# Designing a minibinder against a DUF7674 protein

Our target is a DUF7674 domain-containing protein from Bacillales.

Target sequence: MEYKDLAIHFTDEFEEYKCDLQEHIEFYGETLNHVFFGEYTNYFLELIGKEKDIPKIKNLFDYLELMATSGDDDVKDLLSVTILAQLGDSKMLLKNAYKYMGSQTRKASNEIEMFWGRN

Starting binder: MAFLGGRRLSKAELEELAEELVREAEELRASSPPDTDEAEIVAAVAARHDIPPHAFFRYVYQGPQ

Predicted structure:
């Protein structure tokens, strides 16, 4: 999984974000992955906090595990510093999310929480 | 979309912000005790810009390569 293809690959799996990606590209002239995913981590937080749509939560964390296992270094950095770090702002959300994380996602989450001193 | 102060930042503004964040972190690190945690440096710089600490990396990784 290559960094340059991440946003397109993600929105092919989660088609509800395709219009948001198009808007992002129209405004910036390109895909700014950390900006794009930084904005949609808020939606992830709401999804995880409510725990209403369990299948969607599972699919999301399966995708994060794909980033953690098959992503290049830039994809793994984005997963860590943009997605997982923002999730760790709330102990309750992190606890809810942790049960859906695969092993490599959990490892990345533990590492970024240690970096921020929130372990 | 990247917002600061309630408005969307242009690509040029994002690049400028990334450069400022890096410069400020380097300056603060240079004037801090050598055993100061990098997370503390980053958090202090982020607070100056009224962004959460993890947003520091969001903008820095999107800045000039």
């Amino acid at each position: 999984m290559e960094y340059k293809d991440l946003a397109i690959h993600f929105t092919d799996e989660f088609e509800e974000y395709k219009c948001d990606l198009q808007e992002h590209i129209e405004f910036y002239g390109e895909t700014l992955n950390h900006v794009f995913f930084g904005e949609y981590t808020n939606y992830f937080l709401e999804l995880i906090g409510k725990e209403k749509d369990i299948p969607k939560i599972k699919n999301l964390f399966d995708y994060l595990e794909l980033m953690a296992t098959s992503g290049d270094d830039d994809v793994k950095d984005l997963l860590s510093v943009t997605i997982l770090a923002q999730l760790g702002d709330s102990k309750m959300l992190l606890k809810n999310a942790y049960k859906y994380m695969g092993s490599q996602t959990r490892k990345a989450s533990n590492e970024i929480e240690m970096f921020w001193g929130r372990n | 979309m990247a917002f600061l102060g309630g408005r969307r930042l242009s690509k040029a503004e994002l690049e400028e912000l990334a450069e400022e964040l890096v410069r400020e972190a380097e300056e603060l690190r240079a004037s801090s005790p050598p055993d100061t945690d990098e997370a503390e440096i980053v958090a202090a710089v982020a607070a100056r810009h009224d962004i959460p600490p993890h947003a520091f990396f969001r903008y820095v990784y999107q800045g000039p390569q």

Every structure and every change in binding here comes from a computational model that scores predicted interfaces; nothing is measured.

## The N-terminal loop and helix 3

We begin with Ser10→Thr, at a binder loop residue that grazes the target's Phe27 and Tyr28. Predicted affinity is essentially unchanged. Threonine grazes the same rings, so its extra methyl apparently adds little, and we keep serine.

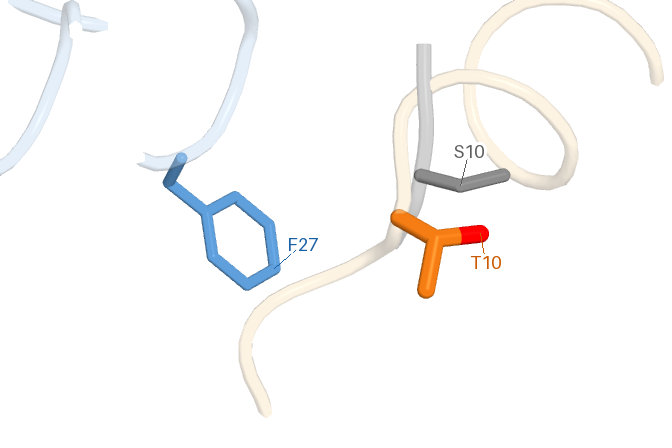
Ser10→Thr beside target Phe27, with the old side chain gray, the new one orange and the target blue. The close-ups each come from a single predicted structure, whose polar contacts are dashed; the text goes by what most predictions agree on, which may be fewer bonds.

Next comes Met1→Gly, where the methionine rests against target Glu39. Predicted affinity is higher, and this variant becomes the parent sequence, the one we build on. Glycine only brushes target Val35 and Glu39, so the contacts don't explain the gain.

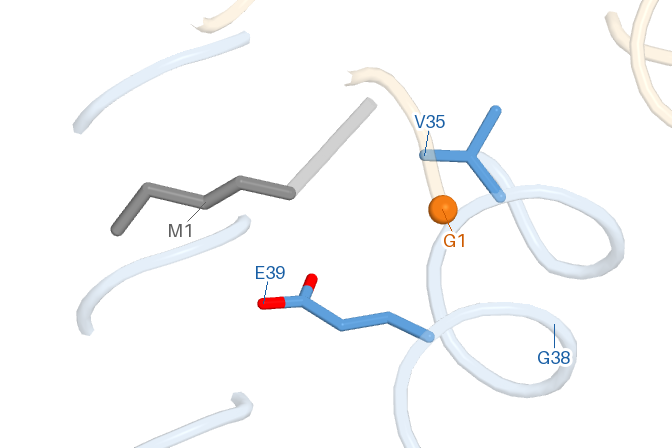
Met1→Gly near target Val35, Gly38 and Glu39, with the old binder laid onto the new pose.

In helix 3 we combine His54→Asp, Tyr61→Glu and Gln62→Arg. The histidine lies against target Ala85 and Gln86 and hydrogen-bonds to Asp89; the tyrosine covers target His34 and Val81, and the glutamine meets Val35. Predicted affinity is far lower, and the model cannot place the binder reliably. Losing an aromatic ring and putting an acid near target Asp89 are both plausible causes.

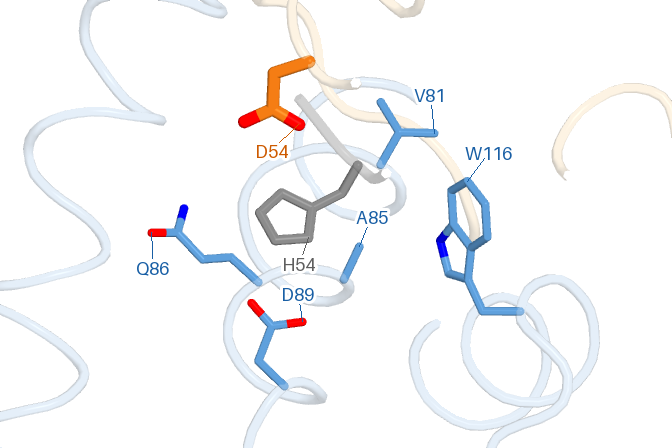
His54→Asp, laid onto the earlier pose, near target Ala85, Gln86 and Asp89.

Now take Gly1→Tyr, Leu9→Trp and Gln65→Leu. The glycine brushes target Val35 and Glu39, the leucine's backbone hydrogen-bonds to target Tyr28, and the glutamine has no stable partner. This variant is inferior by the score. The backbone bond survives and binder Phe3 reaches target Glu39, but binder Arg8 loses its salt bridge to target Glu23. Perhaps the bulky rings rearrange the loop.

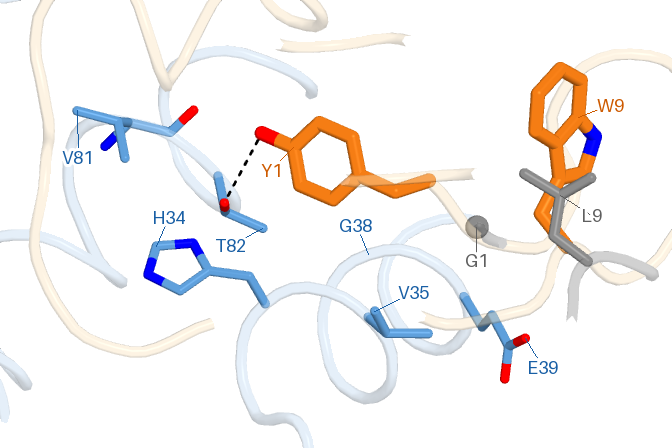
Gly1→Tyr and Leu9→Trp, shown with target His34, Val35 and Glu39.

What about Pro53→Val, His54→Asp and Phe57→Val? The proline sits on target Trp116, the histidine bonds to target Asp89, and the phenylalanine spans target Val81, Phe115 and Trp116. We get much lower predicted affinity and no dependable pose. Reduced hydrophobic cover and repulsion between aspartates may both contribute.

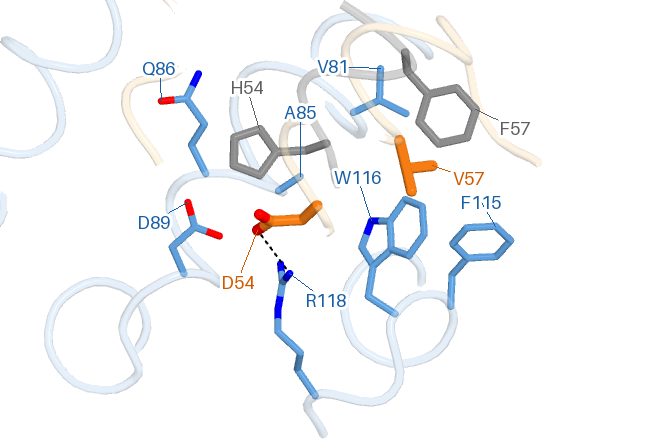
His54→Asp and Phe57→Val with target Val81, Asp89, Phe115 and Trp116.

## Helix 2 and the surrounding contacts

Here we try Gly1→Met, Ser10→Thr and Glu38→Gln. The two loop residues touch the target only lightly, while the glutamate leans on target Phe115. By the score, the variant is inferior. Glutamine keeps that contact, and methionine merely skims target Asn42. Undoing the earlier glycine mutation is a reasonable suspect.

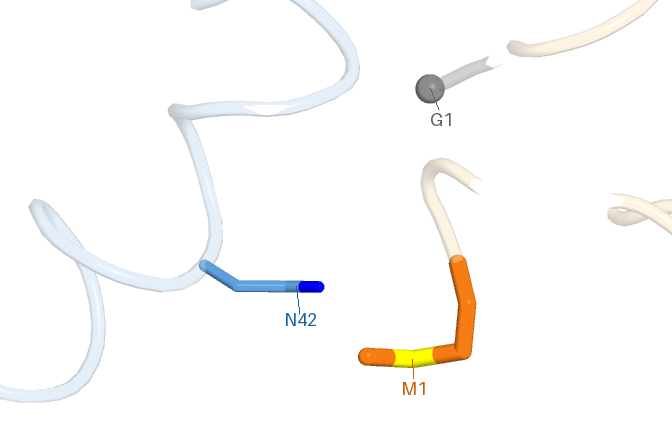
Gly1→Met near target Asn42, with the old binder laid onto the new pose.

Gly1→Met appears again, with Ala39→Gly and Pro64→Arg. The glycine makes only glancing contact, the alanine nestles against target Phe115 and Trp116, and the proline has no steady partner. Predicted affinity is lower. Binder Gly39 scarcely reaches those rings, and glycine tends to loosen helices, either of which could add to the cost of restoring methionine.

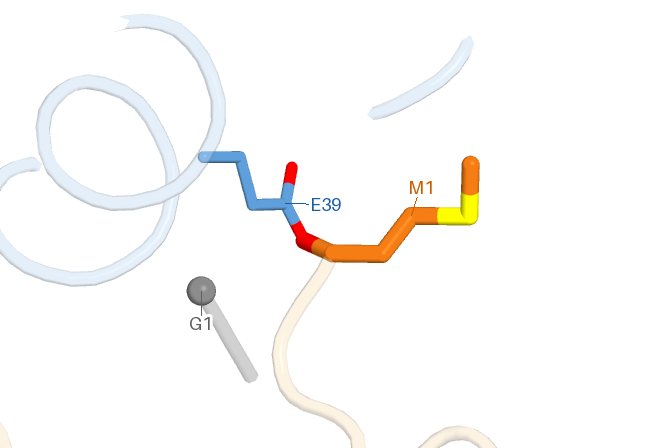
Gly1→Met near target Glu39, with the old binder laid onto the new pose.

Consider Ala39→Phe, Tyr61→Ser and Gln65→Phe. These replace that same alanine, the tyrosine on target His34 and Val81, and the unengaged terminal glutamine. The result is far inferior by the score, with no trustworthy pose. Phenylalanine at position 39 might crowd the target's rings, while serine probably gives up the tyrosine's packing.

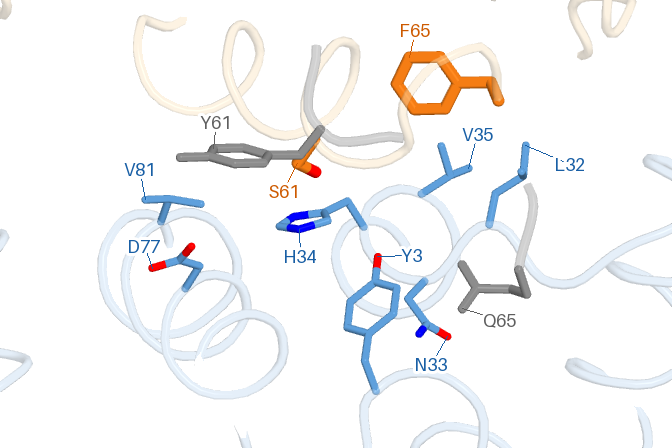
Gln65→Phe and Tyr61→Ser, laid onto the earlier pose, near target Tyr3, His34 and Val81.

His54→Thr, on its own, replaces the residue touching target Ala85, Gln86 and Asp89. Predicted affinity holds about level, and the parent sequence stays. Threonine lies against target Ala85 and Trp116 and still hydrogen-bonds to Asp89, which suggests it can do the histidine's job.

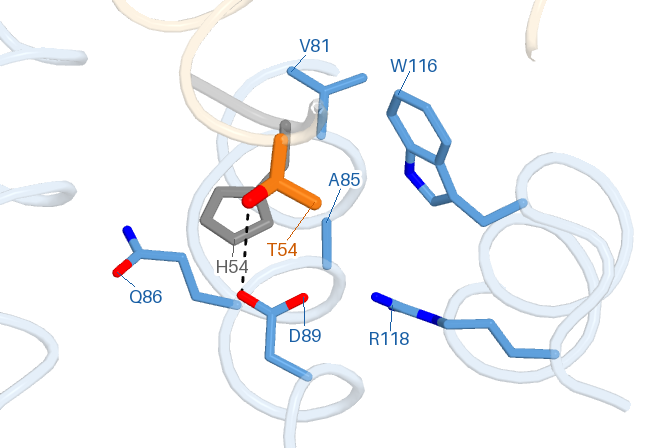
His54→Thr among target Ala85, Gln86, Asp89 and Trp116.

Back in the loop, Ser10→Tyr changes the serine that grazes target Phe27 and Tyr28. Predicted affinity is far lower, and the binder's placement becomes uncertain. Since threonine is tolerated, this position probably lacks room for a large ring.

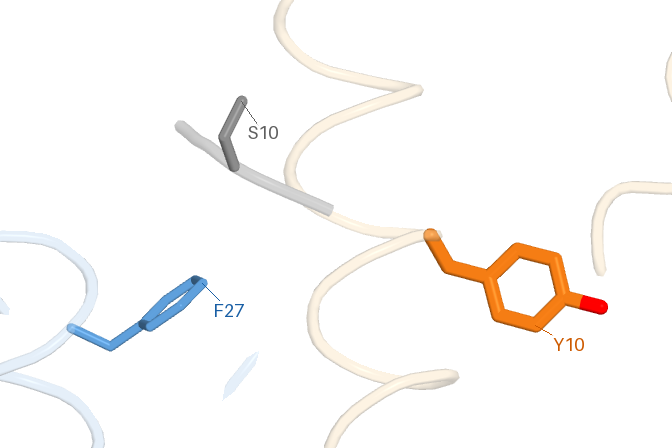
Ser10→Tyr, laid onto the earlier pose, beside target Phe27.

## Around target Val81, Asp89 and Trp116

Our next variant carries His49→Tyr, His54→Ile and Tyr61→Arg. Binder His49 has no regular contact, His54 bonds to target Asp89, and Tyr61 covers target His34 and Val81. It is inferior by the score. The binder adopts a different pose, with isoleucine against target Gln86 and arginine disengaged. The lost hydrogen bond and ring packing may both matter.

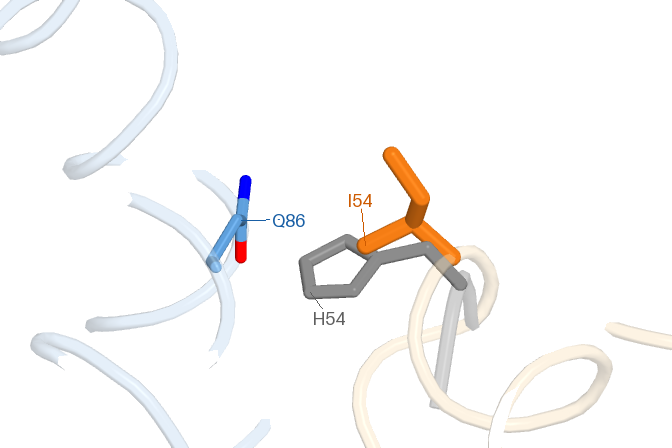
His54→Ile near target Gln86, with the old binder laid onto the new pose.

Then we have Ser10→Thr, Pro52→Lys and Phe57→Leu. The serine grazes target Phe27 and Tyr28, the proline has no steady contact, and the phenylalanine spans target Val81, Phe115 and Trp116. Predicted affinity is far higher, and all three mutations enter the parent sequence.

Lysine forms a salt bridge with target Asp89, and leucine keeps target Val81 and Trp116. Binder His54 gains packing against target Asp89 and Trp116, as does binder Lys11 against target Glu30, though binder Arg58 leaves target Val35 and Gly38. Complementary charge and a better-fitting hydrophobic side chain could each help, but neither is tested alone.

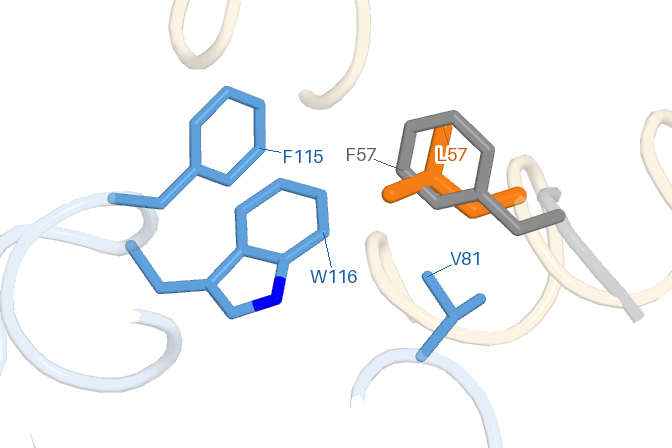
Phe57→Leu beside target Val81, Phe115 and Trp116.

From there we try Asp37→Pro, His54→Thr and Pro64→Leu. Only the histidine engages the target steadily, at Ala85, Gln86, Asp89 and Trp116. This variant is superior by the score and becomes the parent sequence.

Threonine retains target Ala85 and Trp116, without the bond to Asp89. Binder Gln65 now packs against and hydrogen-bonds to target Tyr3, and binder Lys11 reaches target Leu32, while binder Leu14 leaves target Tyr28 and binder Gln62 loses a bond to the backbone of target Val35. Threonine alone was neutral earlier, so removing Pro64 may be what helps, by letting the tail reposition.

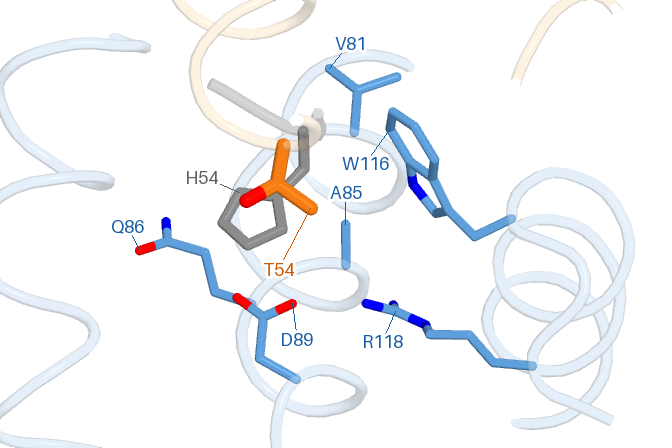
His54→Thr with target Ala85, Asp89 and Trp116.

## The rim and centre of the interface

Now we combine Gly1→His, Ala39→Trp and Lys52→Met. The glycine skims target Val35, Gly38 and Glu39, the alanine meets target Phe115 and Trp116, and the lysine by now only brushes target Asp89. Predicted affinity is lower. Yet histidine adds hydrogen bonds to target Glu39, and tryptophan keeps both rings and reaches target Gly117. These contacts don't explain the loss; crowding or the missing positive charge might.

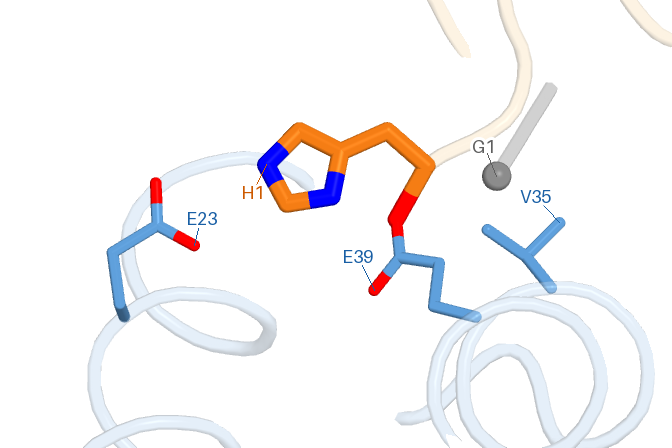
Gly1→His with target Glu23, Val35 and Glu39.

Arg29→Gln alters a helix 1 residue with no lasting target contact. The score is about the same, so we keep arginine. Glutamine finds no partner either, as we would expect away from the interface.

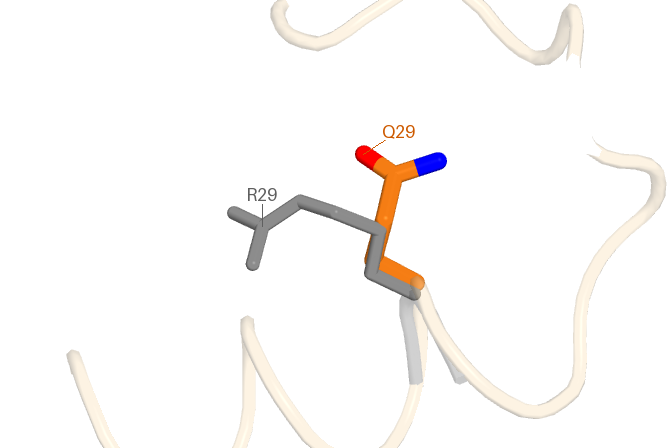
Arg29→Gln, with no target residue near enough to draw.

Take Glu40→Asp, Thr54→Ser and Tyr61→Arg together. The glutamate is unengaged, the threonine rests on target Ala85 and Trp116, and the tyrosine covers target His34, Asp77 and Val81. The variant proves inferior by the score. Arginine keeps the tyrosine's partners and adds a salt bridge to target Asp77, but serine only grazes its neighbours. Losing threonine's methyl is a plausible cause.

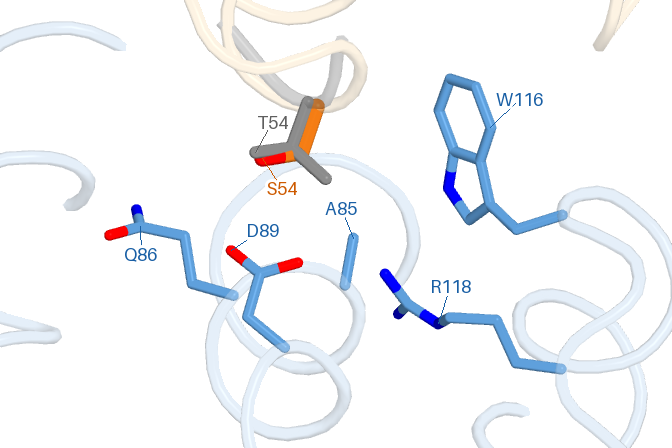
Thr54→Ser near target Ala85, Asp89 and Trp116.

Next are Arg8→Asn, Thr54→Glu and Gln62→Tyr. The arginine pairs with target Glu23 and lies on Phe27, and the threonine meets target Ala85 and Trp116. The glutamine touches target Leu32 and His34 and bonds to the backbone of Asn33 and His34. Predicted affinity is much lower.

That salt bridge and those backbone bonds vanish, and binder Glu38 leaves target Phe115. The new glutamate pairs with target Arg118 but sits close to the like charge of Asp89. Any of these could contribute.

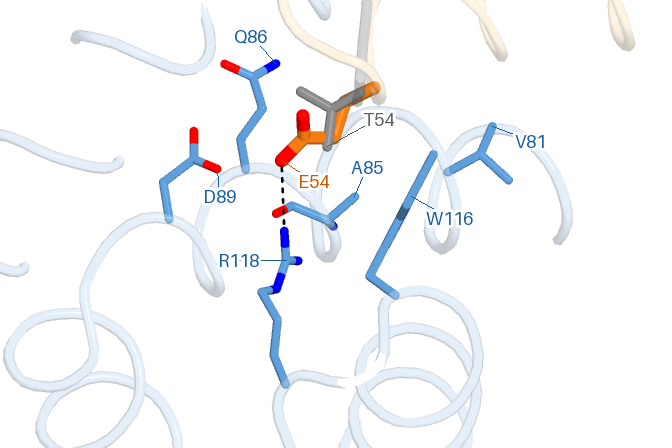
Thr54→Glu with target Asp89, Trp116 and Arg118.

Another variant joins Gly1→Met, Thr54→His and Tyr61→Arg. The glycine skims the target around Glu39, the threonine meets target Ala85 and Trp116, and the tyrosine covers target His34, Asp77 and Val81. Predicted affinity is roughly unchanged, and the parent sequence stands. Methionine's backbone bonds to target Glu39, histidine regains its bond to target Asp89, and arginine pairs with target Asp77. Arginine thus seems tolerable here, although gains and losses could be cancelling.

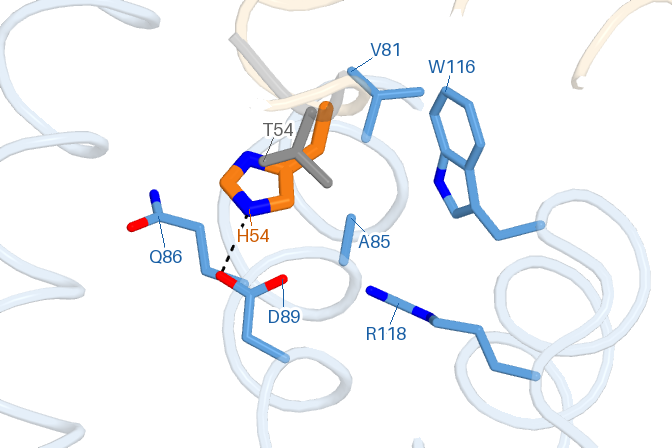
Thr54→His among target Ala85, Gln86, Asp89 and Trp116.

## The whole interface

The best design carries Met1→Gly, Ser10→Thr, Asp37→Pro, Pro52→Lys, His54→Thr, Phe57→Leu and Pro64→Leu. Its interface is confidently modelled, and its predicted affinity is far higher than that of the starting binder.

Final binder: GAFLGGRRLTKAELEELAEELVREAEELRASSPPDTPEAEIVAAVAARHDIKPTAFLRYVYQGLQ

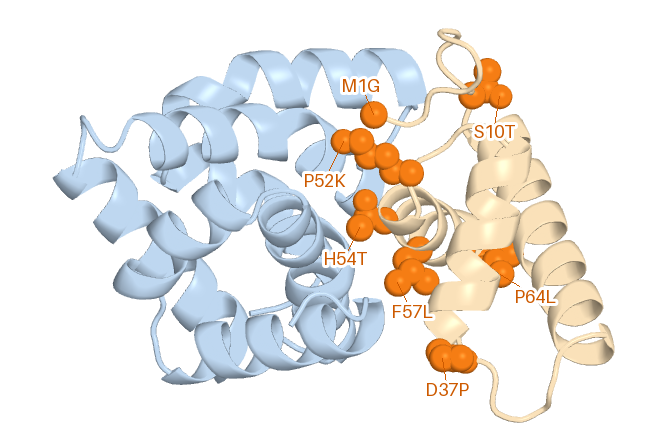
The final complex, with the target pale blue, the binder pale orange and side chains that differ from the start as orange spheres.

So what does this target want? The predictions favor compact hydrophobic side chains over its Val81, Phe115 and Trp116, supplied by binder Ala39, Val42, Pro53 and Leu57. Near target Ala85 and Asp89, they favor threonine or histidine at binder position 54, and possibly a positive charge at 52.

Along helix 3, binder Arg58 and Tyr61 pack around target His34, with arginine a possible substitute at 61. Binder Gln62 offers an amide to the target backbone, and Gln65 bonds to target Tyr3. Binder Arg8 and Lys11 complement target Glu23 and Glu30, while the backbone of binder Leu9 holds target Tyr28.

The predictions also favor small residues in the binder's N-terminal loop: glycine at 1, and serine or threonine rather than tyrosine at 10. They lean against an acid at 54, glycine or a large ring at 39, and serine or glutamate at 61, though these warnings all come from variants with several mutations at once.